Target, an SCP domain-containing protein from Gordonia (possibly a single domain of it): MEDELIALANAARGEGGLAGVWVHPGLVRFARAHAERLAGELNLYHQDLTPVLNETDLNWAAENIACGQPDAATAHLAWWNSPGHHANIMNPEFDQIGVGVAQGRNGTWFYVQLFGRRETLA

Starting binder, a nanobody (VHH): EVQLVESGGGLVQPGGSLRLSCAASGFLVIDNYNSWVRQAPGKGLEWIGRIDDGAGLRYNPSLKSLVTISRDNSKNTLYLQMNSLRAEDTATYYCARGLDYGDEFDYWGQGTTVTVSS

The two are predicted to dock like this:
Amino acid sequence: MEDELIALANAARGEGGLAGVWVHPGLVRFARAHAERLAGELNLYHQDLTPVLNETDLNWAAENIACGQPDAATAHLAWWNSPGHHANIMNPEFDQIGVGVAQGRNGTWFYVQLFGRRETLA
Amino acid sequence: EVQLVESGGGLVQPGGSLRLSCAASGFLVIDNYNSWVRQAPGKGLEWIGRIDDGAGLRYNPSLKSLVTISRDNSKNTLYLQMNSLRAEDTATYYCARGLDYGDEFDYWGQGTTVTVSS
């Protein structure tokens, strides 16, 4: 599921004329950890991005989350059809991605997609 | 009516820390683009960072190591935590509501003054 969501994001960006996003190990770690947290709590909320930025070389991060979709394609479509989530996927300034997926005790899937950018000093 | 009210400014010694608050009314901070901006005496505006709807977070790269932006949605309040303060961080600090990702702001607070001096 995680690799499929990355591929779907890059396919959408390619169709829109954007450069692809590269997998960032730190974003993967935070995305997986938060997906497991959401699945353990059976609750959907954004994580605090301060630790994400403090523990990486990134100065910009954003998060898409979802739960309840049965597969990666359905989760991606839900984000694509939501203006705020869509804007994260199609932000031309983002060049990094990390995805985490976890399943709750009740079988519900939780999806976390992080985007990032390292901006240089002016 | 939309209002932003900064507080928490004052005198702090070099190397010290300070937390500024921005109480918002007339809109929800969670649904908007909200920035911190500062202006040193006799200088132009310097953008510090922004917290977005949907949990986006962006910092001016030159200030990333100095500052942390957060919000408390239950209090409809934004925060700016500043650490390891230097004399050049002396400024009036504003919070502002943005229209989008860009530099356009439709509402500003009155500002709170921070002085870093021994």
């Amino acid at each position: 599921m995680e690799d499929e969501l990355i591929a779907l994001a890059n396919a959408a960006r390619g169709e829109g004329g954007l450069a692809g996003v590269w997998v960032h190990p730190g974003l993967v770690r935070f995305a997986r950890a938060h997906a497991e947290r959401l699945a353990g709590e059976l609750n959907l909320y954004h994580q605090d991005l301060t630790p994400v930025l403090n523990e990486t070389d990134l100065n910009w991060a954003a998060e898409n989350i979802a739960c309840g979709q049965p597969d990666a394609a359905t989760a991606h479509l839900a984000w694509w059809n939501s203006p705020g989530h869509h804007a994260n996927i199609m932000n031309p300034e983002f060049d990094q991605i990390g995805v985490g997926v976890a399943q709750g005790r009740n079988g519900t899937w939780f999806y976390v997609q992080l985007f990032g950018r390292r901006e240089t000093l002016a | 009516e939309v209002q932003l009210v900064e507080s928490g400014g004052g005198l702090v010694q070099p190397g010290g820390s300070l937390r500024l608050s921005c109480a918002a009314s007339g809109f929800l901070v969670i649904d908007n683009y909200n920035s911190w901006v500062r202006q040193a005496p006799g200088k132009g505006l310097e953008w510090i960072g922004r917290i977005d709807d949907g949990a986006g977070l962006r910092y001016n790269p030159s200030l990333k190591s100095l500052v942390t932006i957060s919000r408390d949605n239950s209090k409809n309040t934004l925060y700016l935590q500043m650490n390891s303060l230097r004399a050049e961080d002396t400024a009036t600090y504003y919070c502002a509501r943005g229209l989008d990702y860009g530099d356009e702001f439709d509402y500003w607070g009155q500002g709170t003054t921070v002085t870093v001096s021994s």

Residues are numbered sequentially along each chain, not by an antibody scheme. All structures and binding effects described here are computed predictions, not experimental findings.

The site centres on a target strand and a neighbouring helix. In the binder's CDR2, Leu57 and Tyr59 form backbone hydrogen bonds with target Ala61 and Asn59, respectively, while Arg58 lies against target Trp60. From the binder's framework, Lys64 hydrogen-bonds to the target backbone at Leu53, Thr56 and Leu58, Pro61 meets target Glu119 and Thr120, and Thr68 touches target Thr50. Each round mutates the reference, meaning the best design so far, and is compared with it.

Q: Binder Arg58 rests on target Trp60 and forms a salt bridge with Glu119, while binder Tyr59 contacts target Leu53 and Asn59. What does R58G+Y59F do?

A: The variant ranks far lower, and the starting design remains the reference. No reliable bound arrangement is predicted. Losing the arginine side chain is a plausible cause, but its effect cannot be separated from losing the tyrosine hydroxyl.

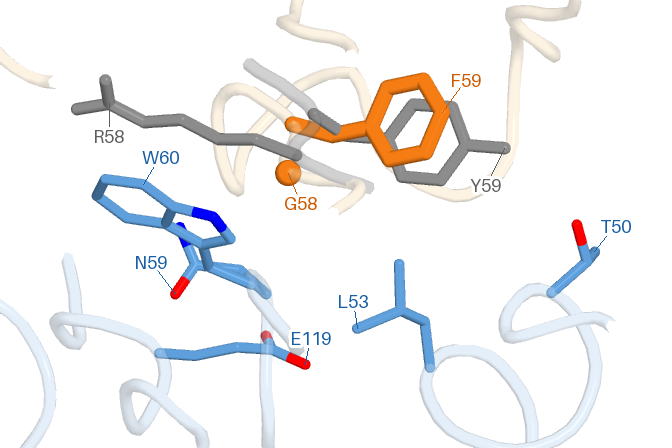
R58G+Y59F, with old side chains in gray, new ones in orange, and target Thr50, Leu53, Asn59, Trp60 and Glu119 in blue. These views use one predicted model apiece and draw its polar contacts as dashes; a bond that most other predictions lack is treated as absent in the text.

Q: Binder Asp52, in CDR2, has no consistent contact with the target. How does D52E fare?

A: It ranks higher and becomes the reference. Glu52 lies against target Trp60 and hydrogen-bonds to it. The extra methylene probably lets the same acidic group reach the indole NH.

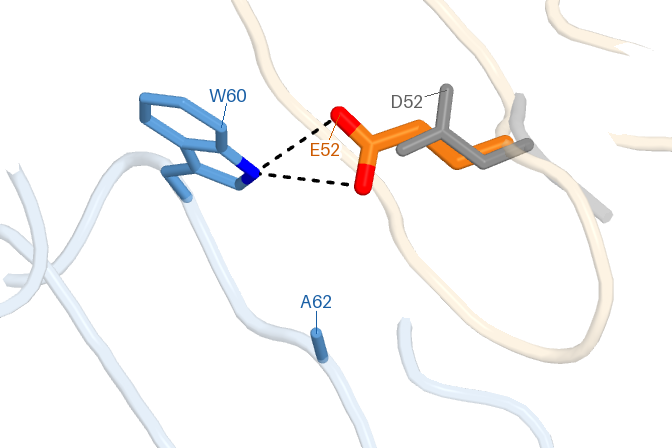
D52E beside target Trp60 and Ala62.

Q: Binder Gly56, in CDR2, only grazes target Leu49, Ala61 and Ala62. What follows from G56K?

A: This mutation is expected to hurt badly and is dropped. The binder can no longer be placed with confidence. Glycine sits close to the target strand, where there may be no room for a long side chain.

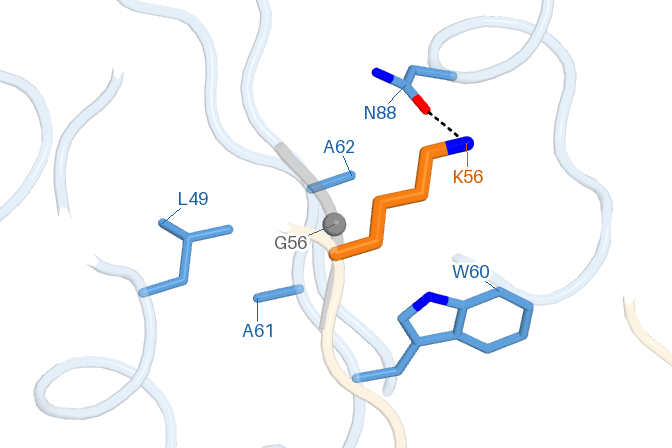
G56K with target Leu49, Trp60, Ala61, Ala62 and Asn88.

Q: In the binder's CDR2, Arg50 brushes target Trp60, and Arg58 contacts both Trp60 and Glu119. How does R50K+R58K compare?

A: It ranks far lower, so both arginines stay. Lys50 still brushes Trp60, and Lys58 rests on it without the salt bridge. Target Glu119 pairs with binder Lys64 instead, and binder Pro61 shifts from target Glu119 and Thr120 to Asn59. Charge alone seems insufficient, perhaps because lysine lacks arginine's flat guanidinium group, though neither mutation is tested separately.

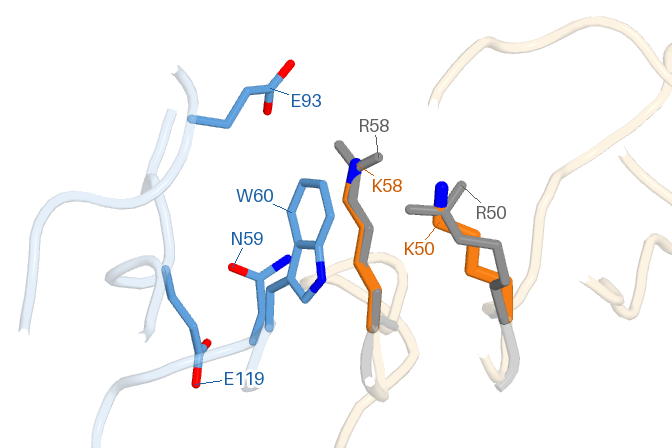
R50K+R58K with target Asn59, Trp60, Glu93 and Glu119.

Q: Binder Leu57 nestles against target Leu49 and Leu53, next to Arg58 with its contacts to target Trp60 and Glu119. What is the effect of L57F+R58K?

A: The pair is expected to hurt greatly and is discarded. With no dependable complex predicted, the cause is uncertain. A bulkier ring at 57, the loss of the guanidinium at 58, or both could spoil the fit.

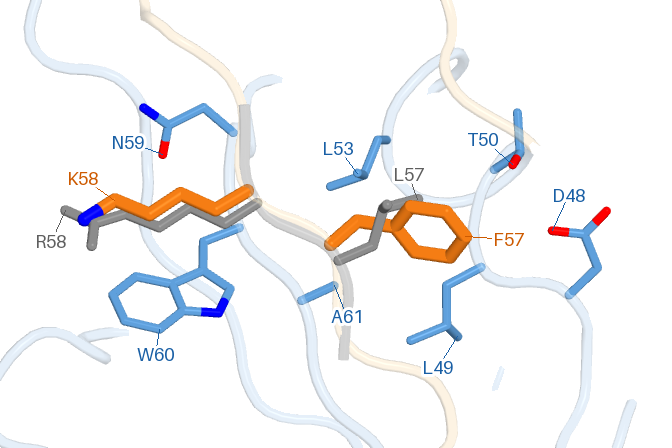
L57F+R58K near target Leu49, Leu53, Asn59, Trp60 and Ala61.

Q: Binder Glu52 touches and hydrogen-bonds to target Trp60. Where does E52I rank?

A: Lower than the reference, which keeps Glu52. Ile52 makes no lasting target contact. Together with the aspartate comparison, this suggests that the position needs both reach and a hydrogen-bond acceptor.

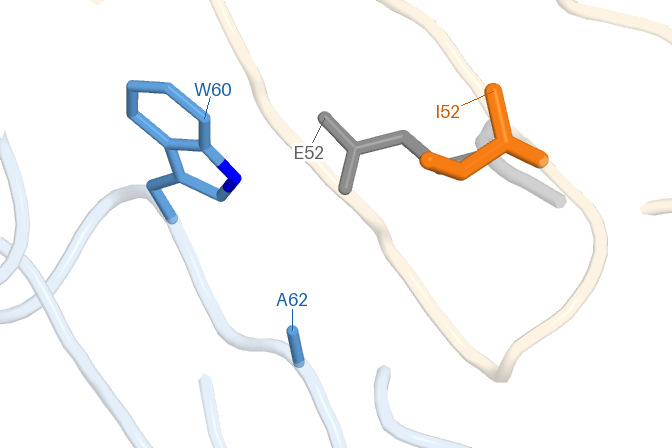
E52I beside target Trp60 and Ala62.

Q: Binder Arg50 lightly touches target Trp60, and Gly56 skims target Leu49, Ala61 and Ala62. Binder Leu57 meets target Leu49, Leu53 and Ala61, while Arg58 engages target Trp60 and Glu119. What happens with R50F+G56I+L57Y+R58M?

A: The design ranks far lower and is set aside. Its placement on the target is unresolved. Added bulk along the strand and lost positive charge are both possible causes, but this round cannot apportion the blame.

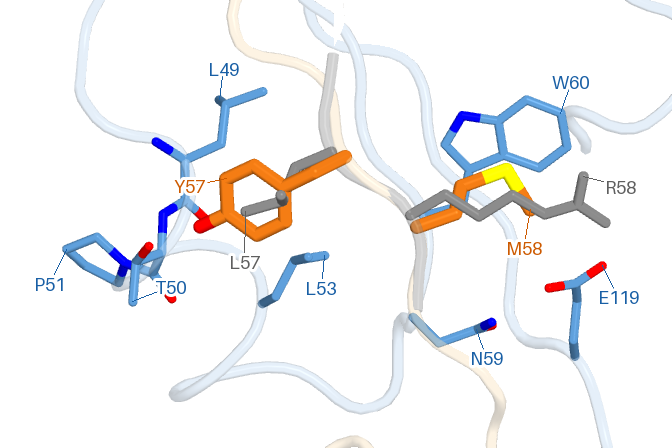
L57Y+R58M from this variant, overlaid on the reference pose, near target Leu49, Leu53, Asn59, Trp60 and Glu119.

Q: Binder Gly54, in CDR2, makes only glancing contact with target His46. What does G54L do?

A: It is expected to help, and it is carried forward. Leu54 settles against target His46, Gly84 and His85, and its backbone hydrogen-bonds to His46. Binder Tyr101 in CDR3 gains contact with target Ala87, although binder Ala55 loses a backbone hydrogen bond with target Glu63. Leucine probably covers enough previously unused surface to outweigh that loss.

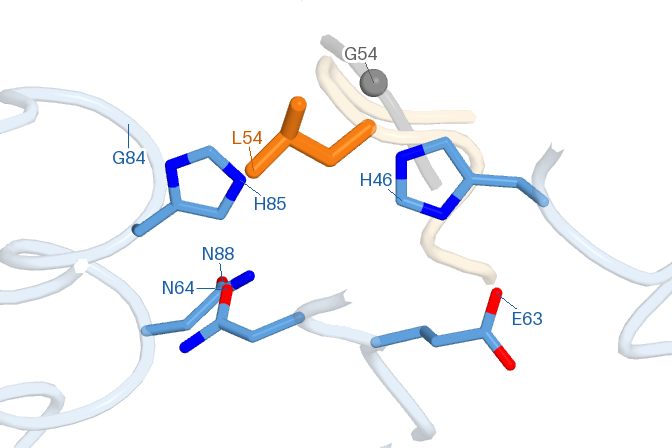
G54L among target His46, Glu63, Asn64, Gly84, His85 and Asn88.

Q: Binder Gly56 still sits at the fringe of target Leu49, Ala61 and Ala62. How does G56I fare on its own?

A: It ranks far lower, and glycine stays. No convincing binding position emerges. Since charged lysine and nonpolar isoleucine give the same result, the likely problem is size, or a backbone shape that glycine adopts more easily.

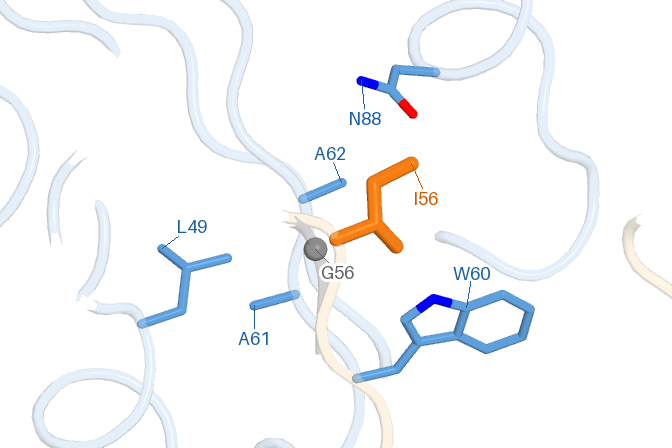
G56I with target Leu49, Trp60, Ala61, Ala62 and Asn88.

Q: Binder Asn32, in CDR1, has no regular partner on the target. What comes of N32Q?

A: The ranking is essentially unchanged, and the reference keeps Asn32. Gln32 finds no partner either, so lengthening this amide side chain probably matters little to the interface.

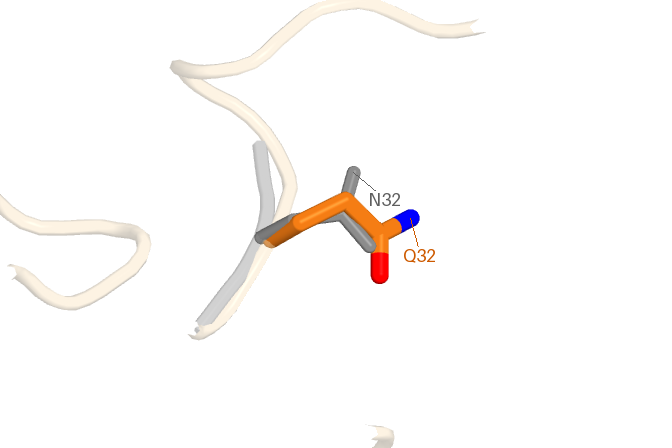
N32Q, with no target residue near enough to be drawn.

Q: Binder Leu54 lies against target His46, Gly84 and His85. How does L54R compare?

A: Arginine is expected to hurt, so leucine is retained. Arg54 merely brushes His46. The backbone bond between binder Ala55 and target Glu63 returns, but binder Lys64 loses its packing against target Leu58, as does binder Tyr101 against target Ala87. The patch seems to suit a compact nonpolar group better than a long charged one.

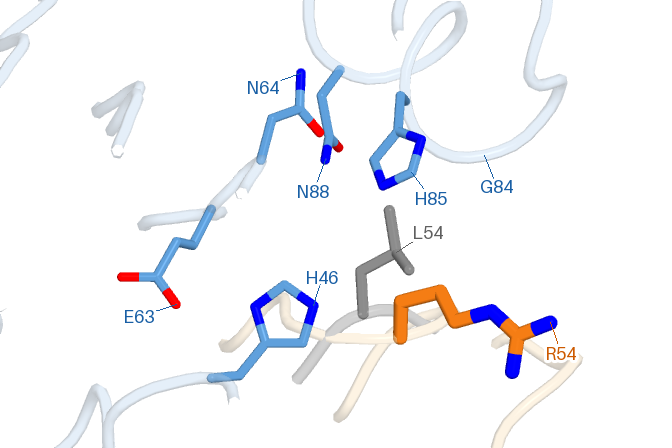
L54R among target His46, Glu63, Asn64, Gly84, His85 and Asn88.

Q: Binder Ala55, in CDR2, rests on target His46, whereas Tyr33 in CDR1 and Gly98 and Asp100 in CDR3 lack stable target contacts. What does Y33W+A55G+G98N+D100I do?

A: The combination ranks higher, and all four mutations enter the reference. Gly55 only grazes target Leu49, the other new residues make no consistent contact, and binder Tyr101 loses its packing against target Trp60. These contacts do not explain the gain, and no single mutation can be credited.

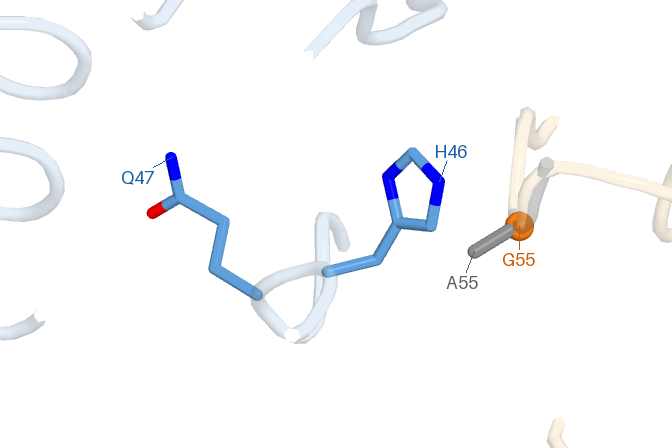
A55G beside target His46 and Gln47.

Q: In the current reference, binder Arg58 still lies on target Trp60 but no longer pairs with Glu119. What is the effect of R58F?

A: The variant ranks far lower and is not kept. Phe58 contacts both Trp60 and Asn59 of the target, so touching the tryptophan is evidently not enough. Arginine may be favored because it presents a group that is both flat and positive to the aromatic ring.

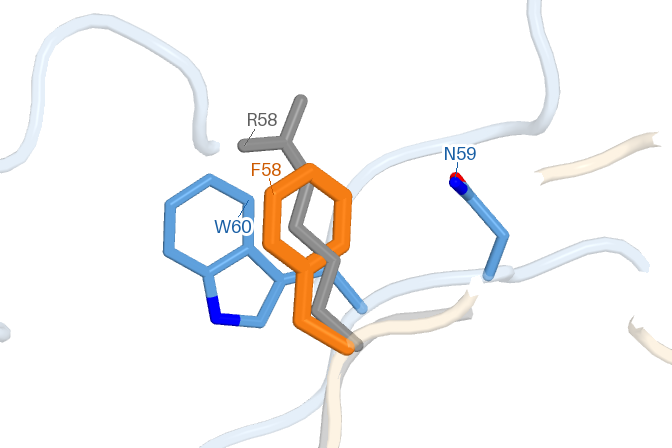
R58F beside target Asn59 and Trp60.

Q: Binder Leu57 sits against target Leu49 and Leu53, with its backbone bonded to Ala61. Where does L57D rank?

A: Far lower, leaving the reference as it is. The prediction gives no trustworthy complex. Aspartate would put a charge against nonpolar leucines, probably giving up its contact with water for little in return.

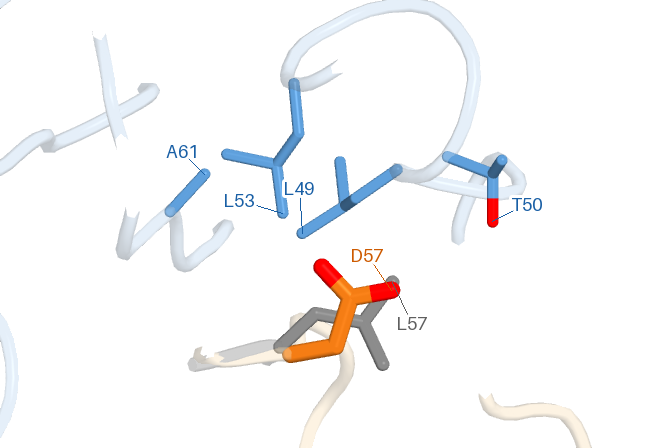
L57D, overlaid on the reference pose, with target Leu49, Thr50, Leu53 and Ala61.

Q: Binder Arg50 has marginal contact with target Trp60, and Leu99 in CDR3 has no steady partner. How does R50Q+L99I fare?

A: Together the mutations are expected to help, and both are carried forward. Gln50 still just brushes Trp60, and Ile99 has no lasting contact, but binder Tyr101 gains a hydrogen bond to the backbone of target Gly84. An indirect adjustment of CDR3 may account for the benefit, and either mutation could be responsible.

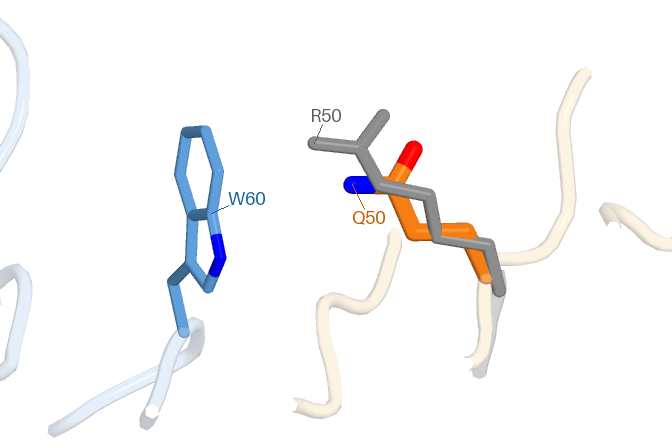
R50Q beside target Trp60.

Q: Binder Arg58 continues to rest on target Trp60. What follows from R58V?

A: Valine is expected to hurt severely, and arginine stays. The binder has no well-defined position on the target. A short, branched, neutral side chain presumably cannot replace the guanidinium against the indole, in keeping with the other substitutions here.

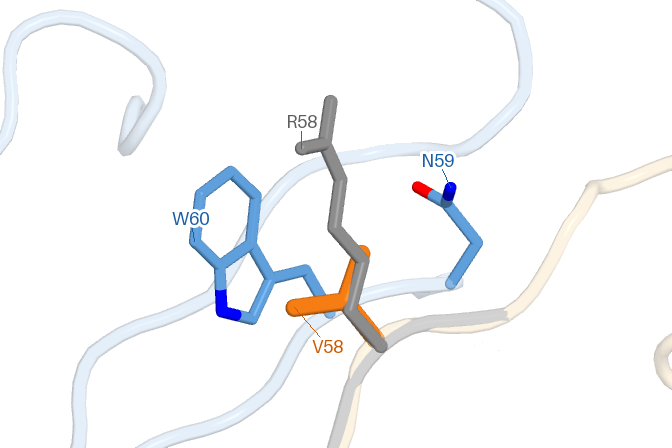
R58V, overlaid on the reference pose, with target Asn59 and Trp60.

Q: Binder Leu54 contacts target Gly84 and His85 and bonds through its backbone to His46, while binder Leu57 meets target Leu49, Leu53 and Ala61. What does L54K+L57Y do?

A: This pair ranks far lower and is dropped. No bound arrangement is predicted with confidence. Lysine may share arginine's drawback at 54, and tyrosine may crowd the helix, but the round does not separate them.

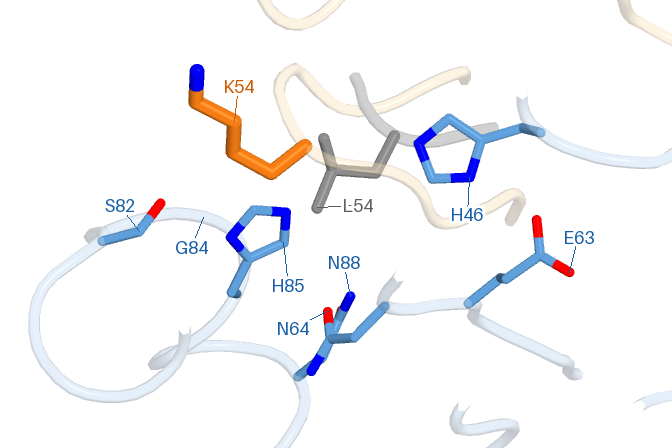
L54K near target His46, Glu63, Asn64, Gly84, His85 and Asn88.

Q: Binder Leu57 has the same contacts with target Leu49, Leu53 and Ala61. How does L57Y fare alone?

A: It ranks far lower, so Leu57 remains. Tyr57 keeps both the packing against the leucines and the backbone bond, so the contacts leave the drop unexplained. A rigid ring may fit this surface less comfortably than leucine does.

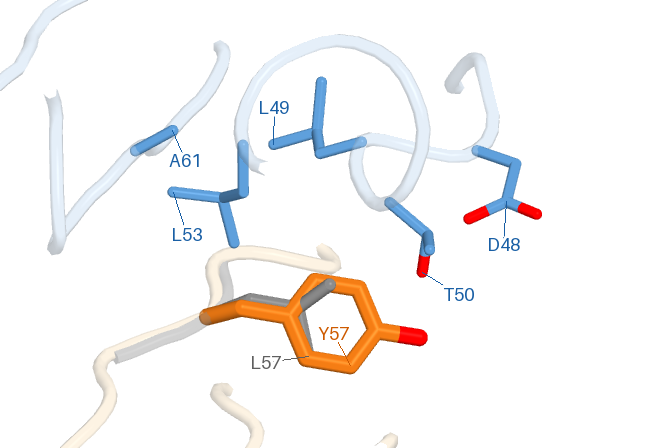
L57Y with target Asp48, Leu49, Thr50, Leu53 and Ala61.

The best design overall carries Y33W+R50Q+D52E+G54L+A55G+G98N+L99I+D100I. It ranks far higher than the start, and its interface is predicted with confidence.

Its sequence is: EVQLVESGGGLVQPGGSLRLSCAASGFLVIDNWNSWVRQAPGKGLEWIGQIEDLGGLRYNPSLKSLVTISRDNSKNTLYLQMNSLRAEDTATYYCARNIIYGDEFDYWGQGTTVTVSS

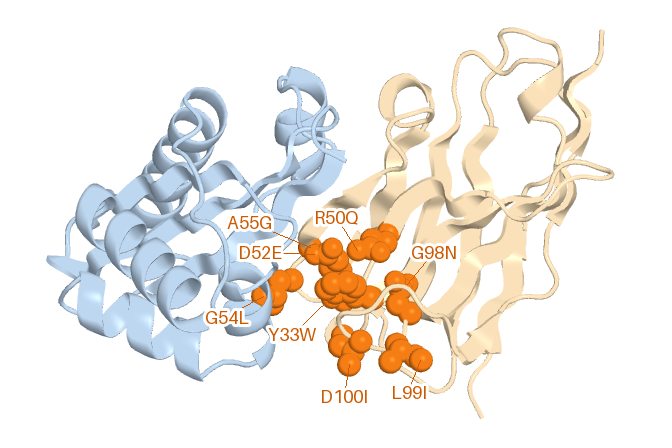
The whole final complex, with the target in pale blue, the binder in pale orange and side chains that differ from the start as orange spheres.

For this target, the predictions favor a CDR2 that pairs with the exposed strand, using the backbones of binder residues 57 and 59 to bond with target Ala61 and Asn59. They favor leucine at 57 against target Leu49 and Leu53, and glycine at 56, where space appears tight. Target Trp60 is best served by arginine at 58 and a hydrogen-bonding glutamate at 52, while leucine at 54 extends the interface to target Gly84 and His85.

Around this core, binder Tyr59 lies on target Leu53, Tyr101 reaches target Gly84 and Ala87, and Thr68 meets target Thr50. Binder Lys64 bonds to the target backbone at the end of the helix and pairs with target Glu119. These roles rest on modelled contacts, since none of these residues is mutated alone.

The predictions argue against a large side chain at binder position 56, an acidic or aromatic one at 57, a long positive one at 54, and a shorter or nonpolar one at 52. Every variant that gives up Arg58 ranks far lower, even when the positive charge is kept.